Side-chain changes in a nanobody modelled against ThiS

The target was the thiamine biosynthesis protein ThiS from Flavobacteriaceae: MITIQVNDKTQTFLENLTVYQLIGQLNIQTNGIAVAVNNDVISKPNWETRELVDQDNILIIKSTQGG

The starting binder was a nanobody of 117 residues: EVQLVESGGGLVQPGRSLTLSCAASGFSITDYILGWYRQAPGKQRELVAAIVKTMTIYADSVKGRFTISRDNAKNSIYLQMNSLRPEDTALYYCAAQGGLDLDKEYWGQGTQVTVSS

Computed backbone of the complex, before any changes:
Amino acid sequence: MITIQVNDKTQTFLENLTVYQLIGQLNIQTNGIAVAVNNDVISKPNWETRELVDQDNILIIKSTQGG
Amino acid sequence: EVQLVESGGGLVQPGRSLTLSCAASGFSITDYILGWYRQAPGKQRELVAAIVKTMTIYADSVKGRFTISRDNAKNSIYLQMNSLRPEDTALYYCAAQGGLDLDKEYWGQGTQVTVSS
Repeated sequence: MITIQVNDKTQTFLENLTVYQLIGQLNIQTNGIAVAVNNDVISKPNWETRELVDQDNILIIKSTQGG
Repeated sequence: EVQLVESGGGLVQPGRSLTLSCAASGFSITDYILGWYRQAPGKQRELVAAIVKTMTIYADSVKGRFTISRDNAKNSIYLQMNSLRPEDTALYYCAAQGGLDLDKEYWGQGTQVTVSS
């Protein structure tokens, strides 16, 4: 079980997950967003491989105007 | 009524500085992701800088020149823009986005920054 902060909101998961899995579980649309983990921007090709650990601090924000 | 109102834009020479301000009303900025965006003619609106709590990110093109900050007591967000370049010319928008609900968003009307001789 891990506890992380996403946009300063506490989230708890039963097991570790990748950035990609986090976005999916939060039902966030992937187009036009930027993701940072502990102030380190994670590019979209690396979302599938970047694993999140307990106490990670994640920022997810729109980076371009969608639609 | 929720509003974000930008100010501080103008015409400046290259190498100079401007400070943009964004006053929020109708909600508290404390729990929102706060950002500055810009849109040059013919281009998509792009993120310039963002802040949530103490965590910040910047577009590569502005790192080291621009600084985002917030003042929760004044319910305001700022963008300090130093060493301005002609390519920084754009309409600058302040925005607030809900923490886990990114579709909950508020936008200002924008303030024009023009960097030219």

The site on ThiS centred on strands bearing the nonpolar Ala34, Val35, Ala36, Leu59, Ile60 and Ile61. Its polar residues included Asn7, Asp8 and Lys9, and the stretch from Lys62 to Gln65. Numbering is sequential along each chain and follows no antibody scheme. Every structure and every verdict on binding here came from computation, with nothing measured. Each round altered the best design so far, the incumbent, and was judged against it.

The first round put leucine in place of Ile57 in the binder's CDR2, and predicted affinity rose. Isoleucine had rested against the target's Val41, whereas leucine lay across Ala34, Val35, Ala36 and Leu59. Moving the branch one carbon outward probably gave a closer fit to this nonpolar surface. The variant became the incumbent.

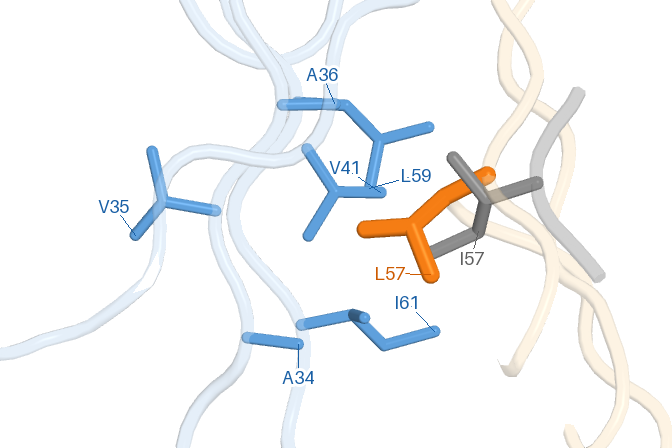
Leucine in place of Ile57 near target Ala34, Val35, Ala36, Val41 and Leu59, with the old side chain gray, the new one orange and target residues blue. Here and below, any dashes link polar atoms that lie close in one sampled model; the text goes by what most predictions agree on, which may be fewer bonds.

Round two combined valine in place of Ile33 in CDR1 with isoleucine in place of Ala50 in CDR2, giving a poorer predicted binder. Valine kept the target's Asn7 but lost Ile61, which position 50 still touched. Framework Leu47 also lost its backbone hydrogen bond to target Ser63. Added bulk at 50 may have shifted the fit, though neither change was tested alone.

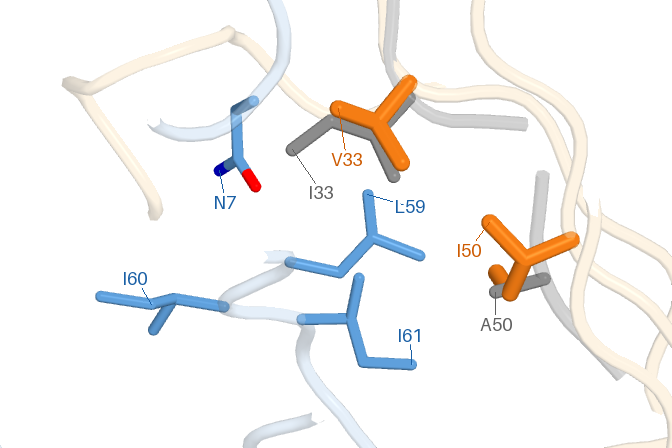
Valine in place of Ile33 and isoleucine in place of Ala50, with target Asn7, Leu59 and Ile61.

With arginine in place of Leu57 and phenylalanine in place of Tyr58, both in CDR2, predicted affinity fell sharply. The variant could not be placed reliably on ThiS, so there were no new contacts to read. Tyr58 had only grazed target Val41, making a charge on leucine's nonpolar patch the likelier cause.

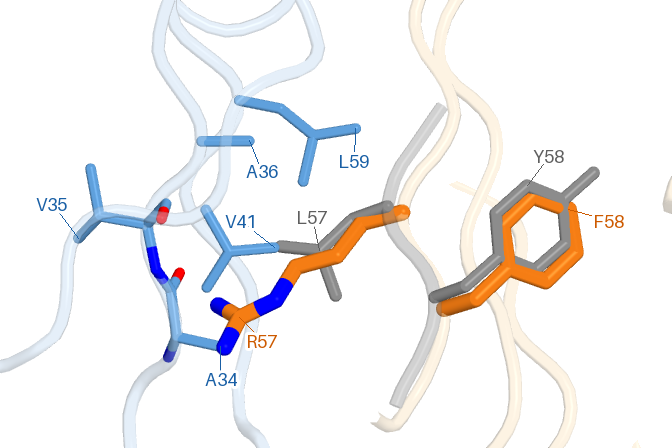
Arginine in place of Leu57 and phenylalanine in place of Tyr58, overlaid on the incumbent's pose by target Ala34 to Ala36, Val41 and Leu59.

Round four, with leucine in place of Ile51 in CDR2 and tyrosine in place of Gln97 in CDR3, underperformed in silico. Position 51 had little contact either way. Tyrosine still lay against the target's Ile61 and Lys62 but lacked glutamine's hydrogen bond to the Lys62 backbone, a loss that may have mattered with no new bond to offset it.

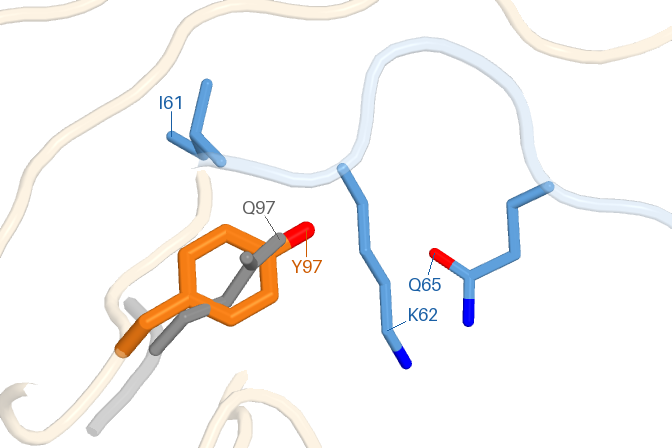
Tyrosine in place of Gln97, with target Ile61, Lys62 and Gln65.

Tryptophan in place of Gln97, on its own, was expected to reduce affinity. The ring met target Ile61 but gave up both the packing and the backbone hydrogen bond at Lys62. A larger surface apparently could not make up for a well-placed amide.

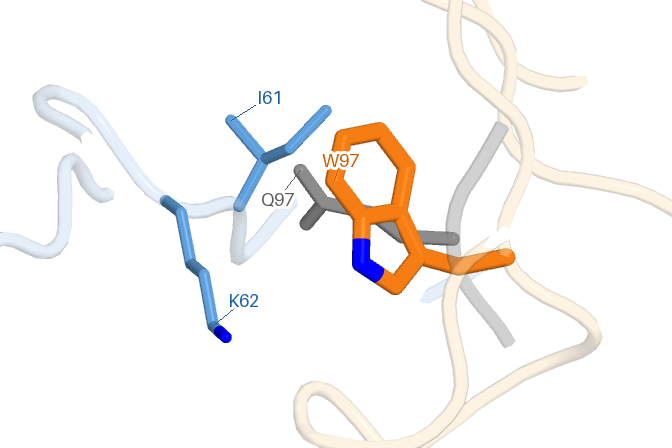
Tryptophan in place of Gln97, beside target Ile61 and Lys62.

In round six CDR3 received aspartate in place of both Gly99 and Glu105, and predicted affinity was lower. Asp105 preserved the salt bridge to target Lys62. Asp99 formed a new one with target Lys9, but glycine's backbone hydrogen bond to Asn7 disappeared. That was plausibly a poor trade, since surface ion pairs compete with water and often yield little.

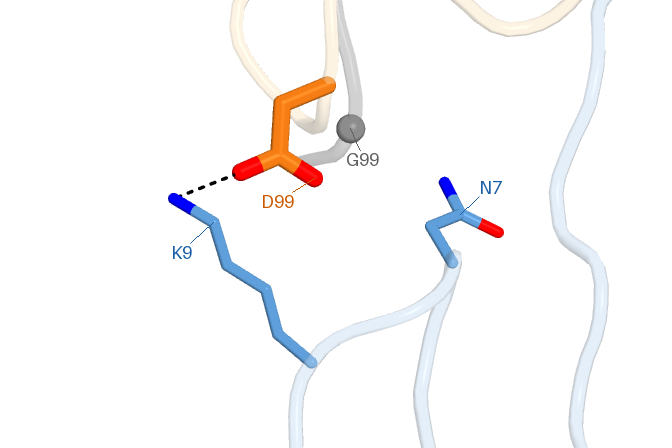
Aspartate in place of Gly99, with target Asn7 and Lys9.

Asparagine in place of Asp103 in CDR3 left predicted affinity about level. A hydrogen bond to target Lys62 replaced the salt bridge, suggesting that a neutral polar partner was enough. The change was not kept.

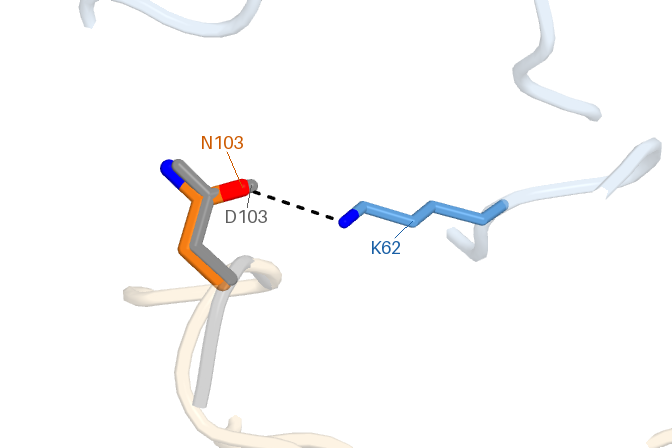
Asparagine in place of Asp103, beside target Lys62.

Round eight paired serine in place of Lys53 in CDR2 with aspartate in place of Glu105, and the variant matched the incumbent in silico. Serine stayed against target Asp8 without lysine's salt bridge, while Asp105 still paired with target Lys62. The bridge to Asp8 looked dispensable, but the incumbent stood.

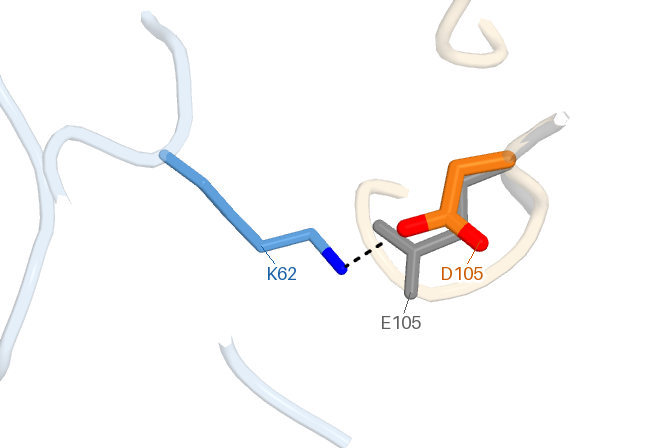
Aspartate in place of Glu105, beside target Lys62.

Glutamine in place of Lys53, together with proline in place of Tyr58, made a poorer predicted binder. Glutamine hydrogen-bonded to target Asp8, and proline found no consistent partner. More tellingly, the neighbouring Leu57 lost the target's Ala34 and Val35. Proline restricts the backbone and may have pulled the leucine off its seat.

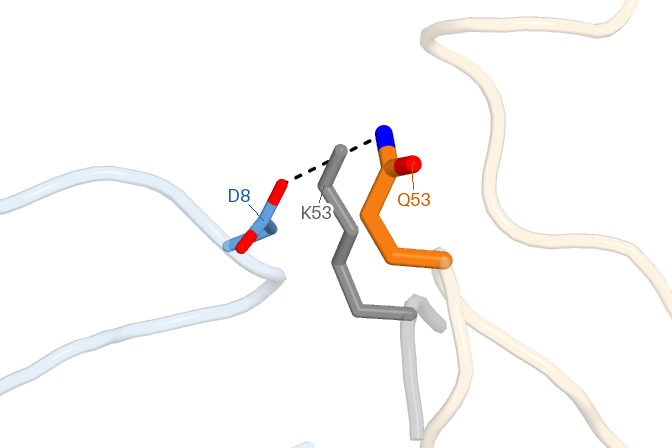
Glutamine in place of Lys53, beside target Asp8.

Round ten put lysine in place of Tyr58 and glutamate in place of Gln97, and predicted affinity was far lower. Lysine, like tyrosine, only brushed target Val41. Glutamate drew back from the target's Ile61 and Lys62 and lost the backbone hydrogen bond, while the binder's Leu102 left Ile60 and Ile61. A carboxylate cannot donate a hydrogen bond and is costly to bury, which could explain much of the drop.

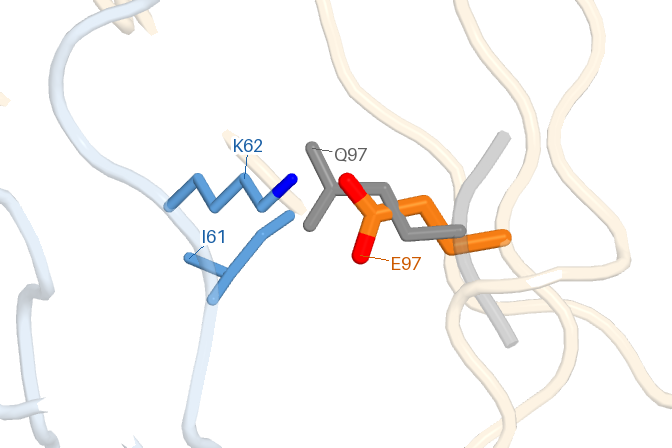
Glutamate in place of Gln97, with target Ile61 and Lys62.

Valine in place of Met55 in CDR2 and leucine in place of Gly99 were together expected to enhance affinity. Methionine had spread over the target's Ala36, Asn38, Asn39 and Asn57 to Leu59, of which valine kept only Asn57 and Leu59. Leu99 retained the backbone hydrogen bond to target Asn7, unlike the earlier aspartate, and added packing against Asn7 and Lys9. Either that packing or valine's greater rigidity could have helped. Both changes were carried forward.

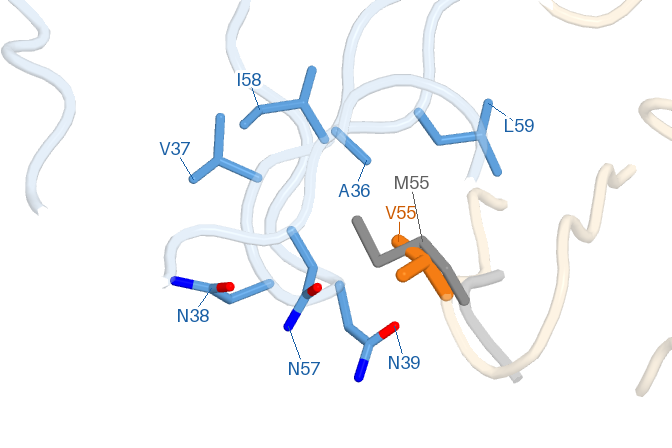
Valine in place of Met55, with target Ala36 to Asn39 and Asn57 to Leu59.

Round twelve, with histidine in place of Leu57 and methionine in place of Tyr58, underperformed badly in silico. Histidine held target Leu59 but lost Ala34, Val35, Ala36 and Val41, and methionine made no lasting contact. The binder's Val55 also came away from the target. A flat, polar ring seemed ill suited to the patch that leucine had covered.

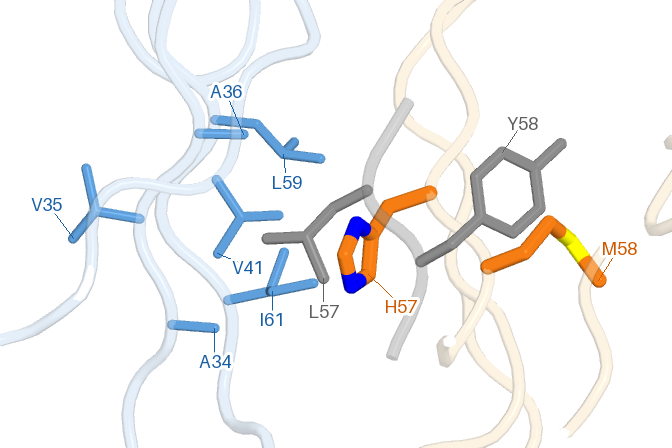
Histidine in place of Leu57 and methionine in place of Tyr58, near target Ala34 to Ala36, Val41 and Leu59.

With tryptophan in place of Glu105, predicted affinity hardly moved. In this incumbent the glutamate only skimmed the target's Lys62 and Gln65. Tryptophan settled against Ile61 and Lys62, but the binder's Leu102 moved from target Ile60 and Ile61 to Ile28, so gains and losses may have cancelled. Glu105 stayed.

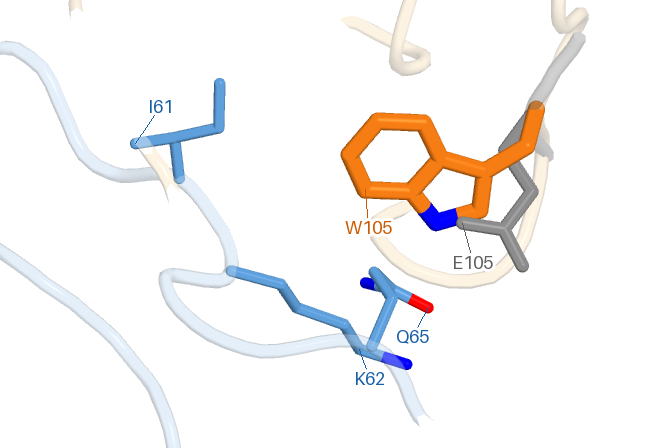
Tryptophan in place of Glu105, with target Ile61, Lys62 and Gln65.

Round fourteen brought together valine in place of Ile33 and serine in place of Lys53, and gave a better predicted binder. Valine touched the target's Asn7, Leu59 and Ile61, as isoleucine had, and serine remained against Asp8 without the salt bridge. These local contacts do not explain the gain. Farther off, the binder's Gln97 added a hydrogen bond to the backbone of target Ile60, and Leu102 shifted to target Ile28, so the interface may have settled differently. This became the incumbent.

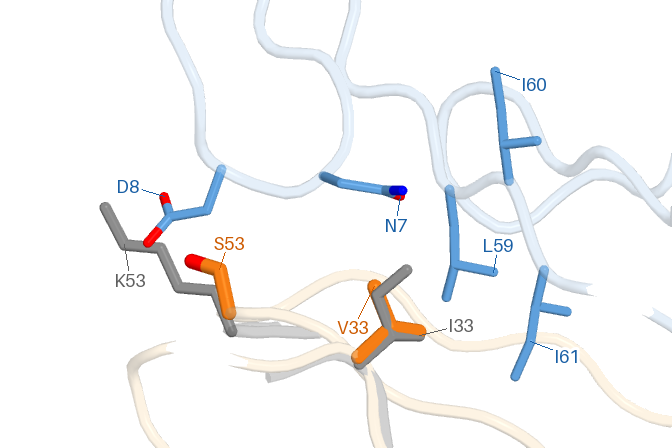
Valine in place of Ile33 and serine in place of Lys53, with target Asn7, Asp8, Leu59 and Ile61.

Tyrosine in place of Gln97 with glutamine in place of Glu105 left predicted affinity essentially unchanged. The hydrogen bonds to the backbone of target Ile60 and Lys62 were lost, as was the salt bridge from the binder's Asp103. Both new side chains, however, hydrogen-bonded to target Gln65, perhaps supplying the compensation missing in round four. Neither was adopted.

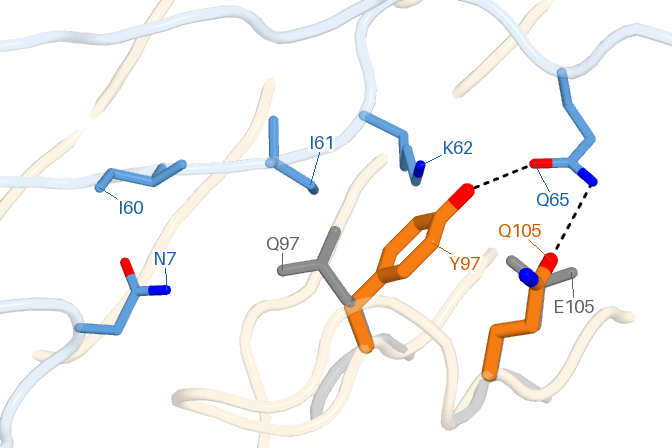
Tyrosine in place of Gln97 and glutamine in place of Glu105, with target Ile60 to Lys62 and Gln65.

In round sixteen, lysine in place of Leu57 and isoleucine in place of Leu102 in CDR3 were expected to reduce affinity greatly. Isoleucine kept target Ile28 and added Lys62. Lysine touched the target's Ala34 and Val41 but lost Val35, Ala36 and Leu59. As with arginine and histidine, polarity at 57 was the likely culprit, although each came with a second change.

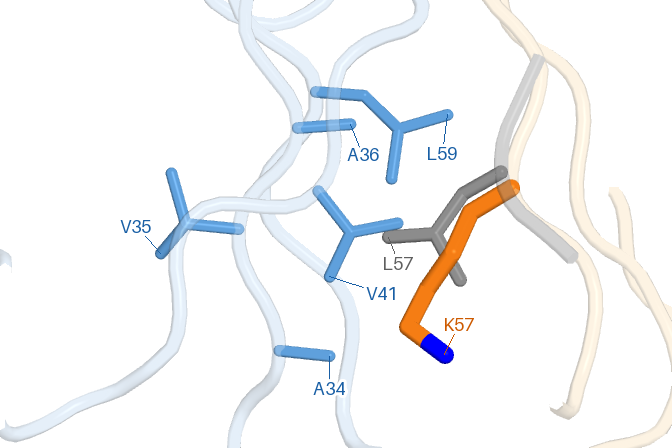
Lysine in place of Leu57, with target Ala34 to Ala36, Val41 and Leu59.

With glutamate in place of Leu102, predicted affinity fell. Leucine had leaned on target Ile28, whereas glutamate scarcely reached Ile28, Gln29 or Lys62. The binder also lost the Gln97 bond to target Ile60 and the Asp103 bridge to target Lys62. A nonpolar residue here probably helped hold CDR3 in position.

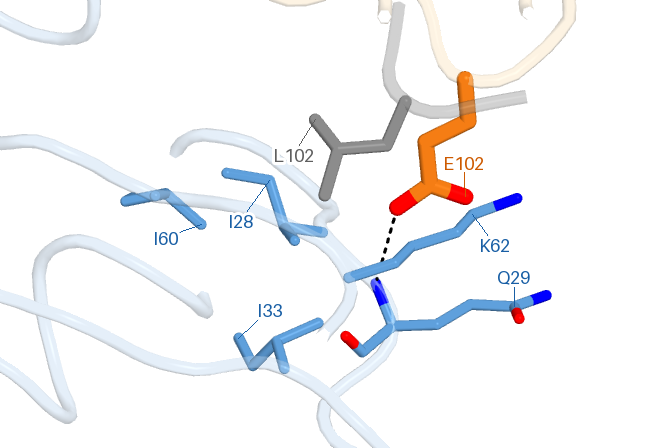
Glutamate in place of Leu102, with target Ile28, Gln29, Ile60 and Lys62.

The best design overall was the incumbent from round fourteen, a far better predicted binder than the start: EVQLVESGGGLVQPGRSLTLSCAASGFSITDYVLGWYRQAPGKQRELVAAIVSTVTLYADSVKGRFTISRDNAKNSIYLQMNSLRPEDTALYYCAAQGLLDLDKEYWGQGTQVTVSS

It differed from the start at Val33, Ser53, Val55, Leu57 and Leu99, and its interface was modelled with confidence.

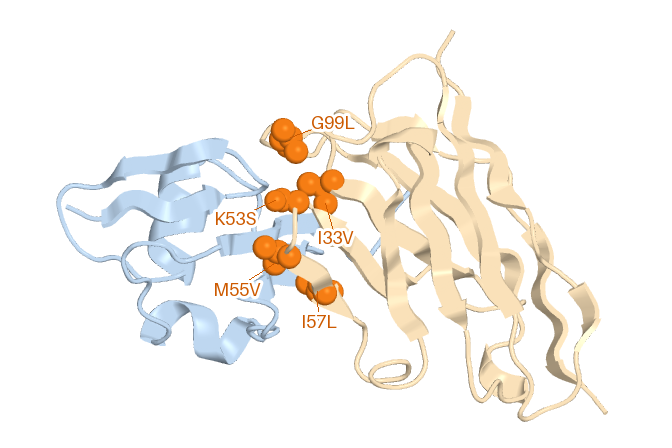
The whole final complex, with the target pale blue, the binder pale orange and side chains that differ from the start as orange spheres.

For this face of ThiS, the predictions favored aliphatic side chains over the nonpolar strands. The clearest case was leucine at binder position 57, covering target Ala34 to Ala36 and Leu59, with the binder's compact Val33, Ala50 and Val55 also gathered around Leu59. In CDR3 they favored glutamine at 97 to bond with the target backbone and a nonpolar residue at 102. Leucine at 99 and serine at 53 belonged to favored pairs, though neither was isolated. Framework Tyr37 and Leu47 added hydrogen bonds to the backbone of target Lys62 and Ser63.

Charge seemed to matter little at binder positions 53, 103 and 105, which all tolerated neutral residues. The predictions argued against tryptophan at 97 and glutamate at 102 and, on the evidence of paired changes, against polar or charged residues at 57, acids at 97 or 99, bulk at 50 and proline at 58.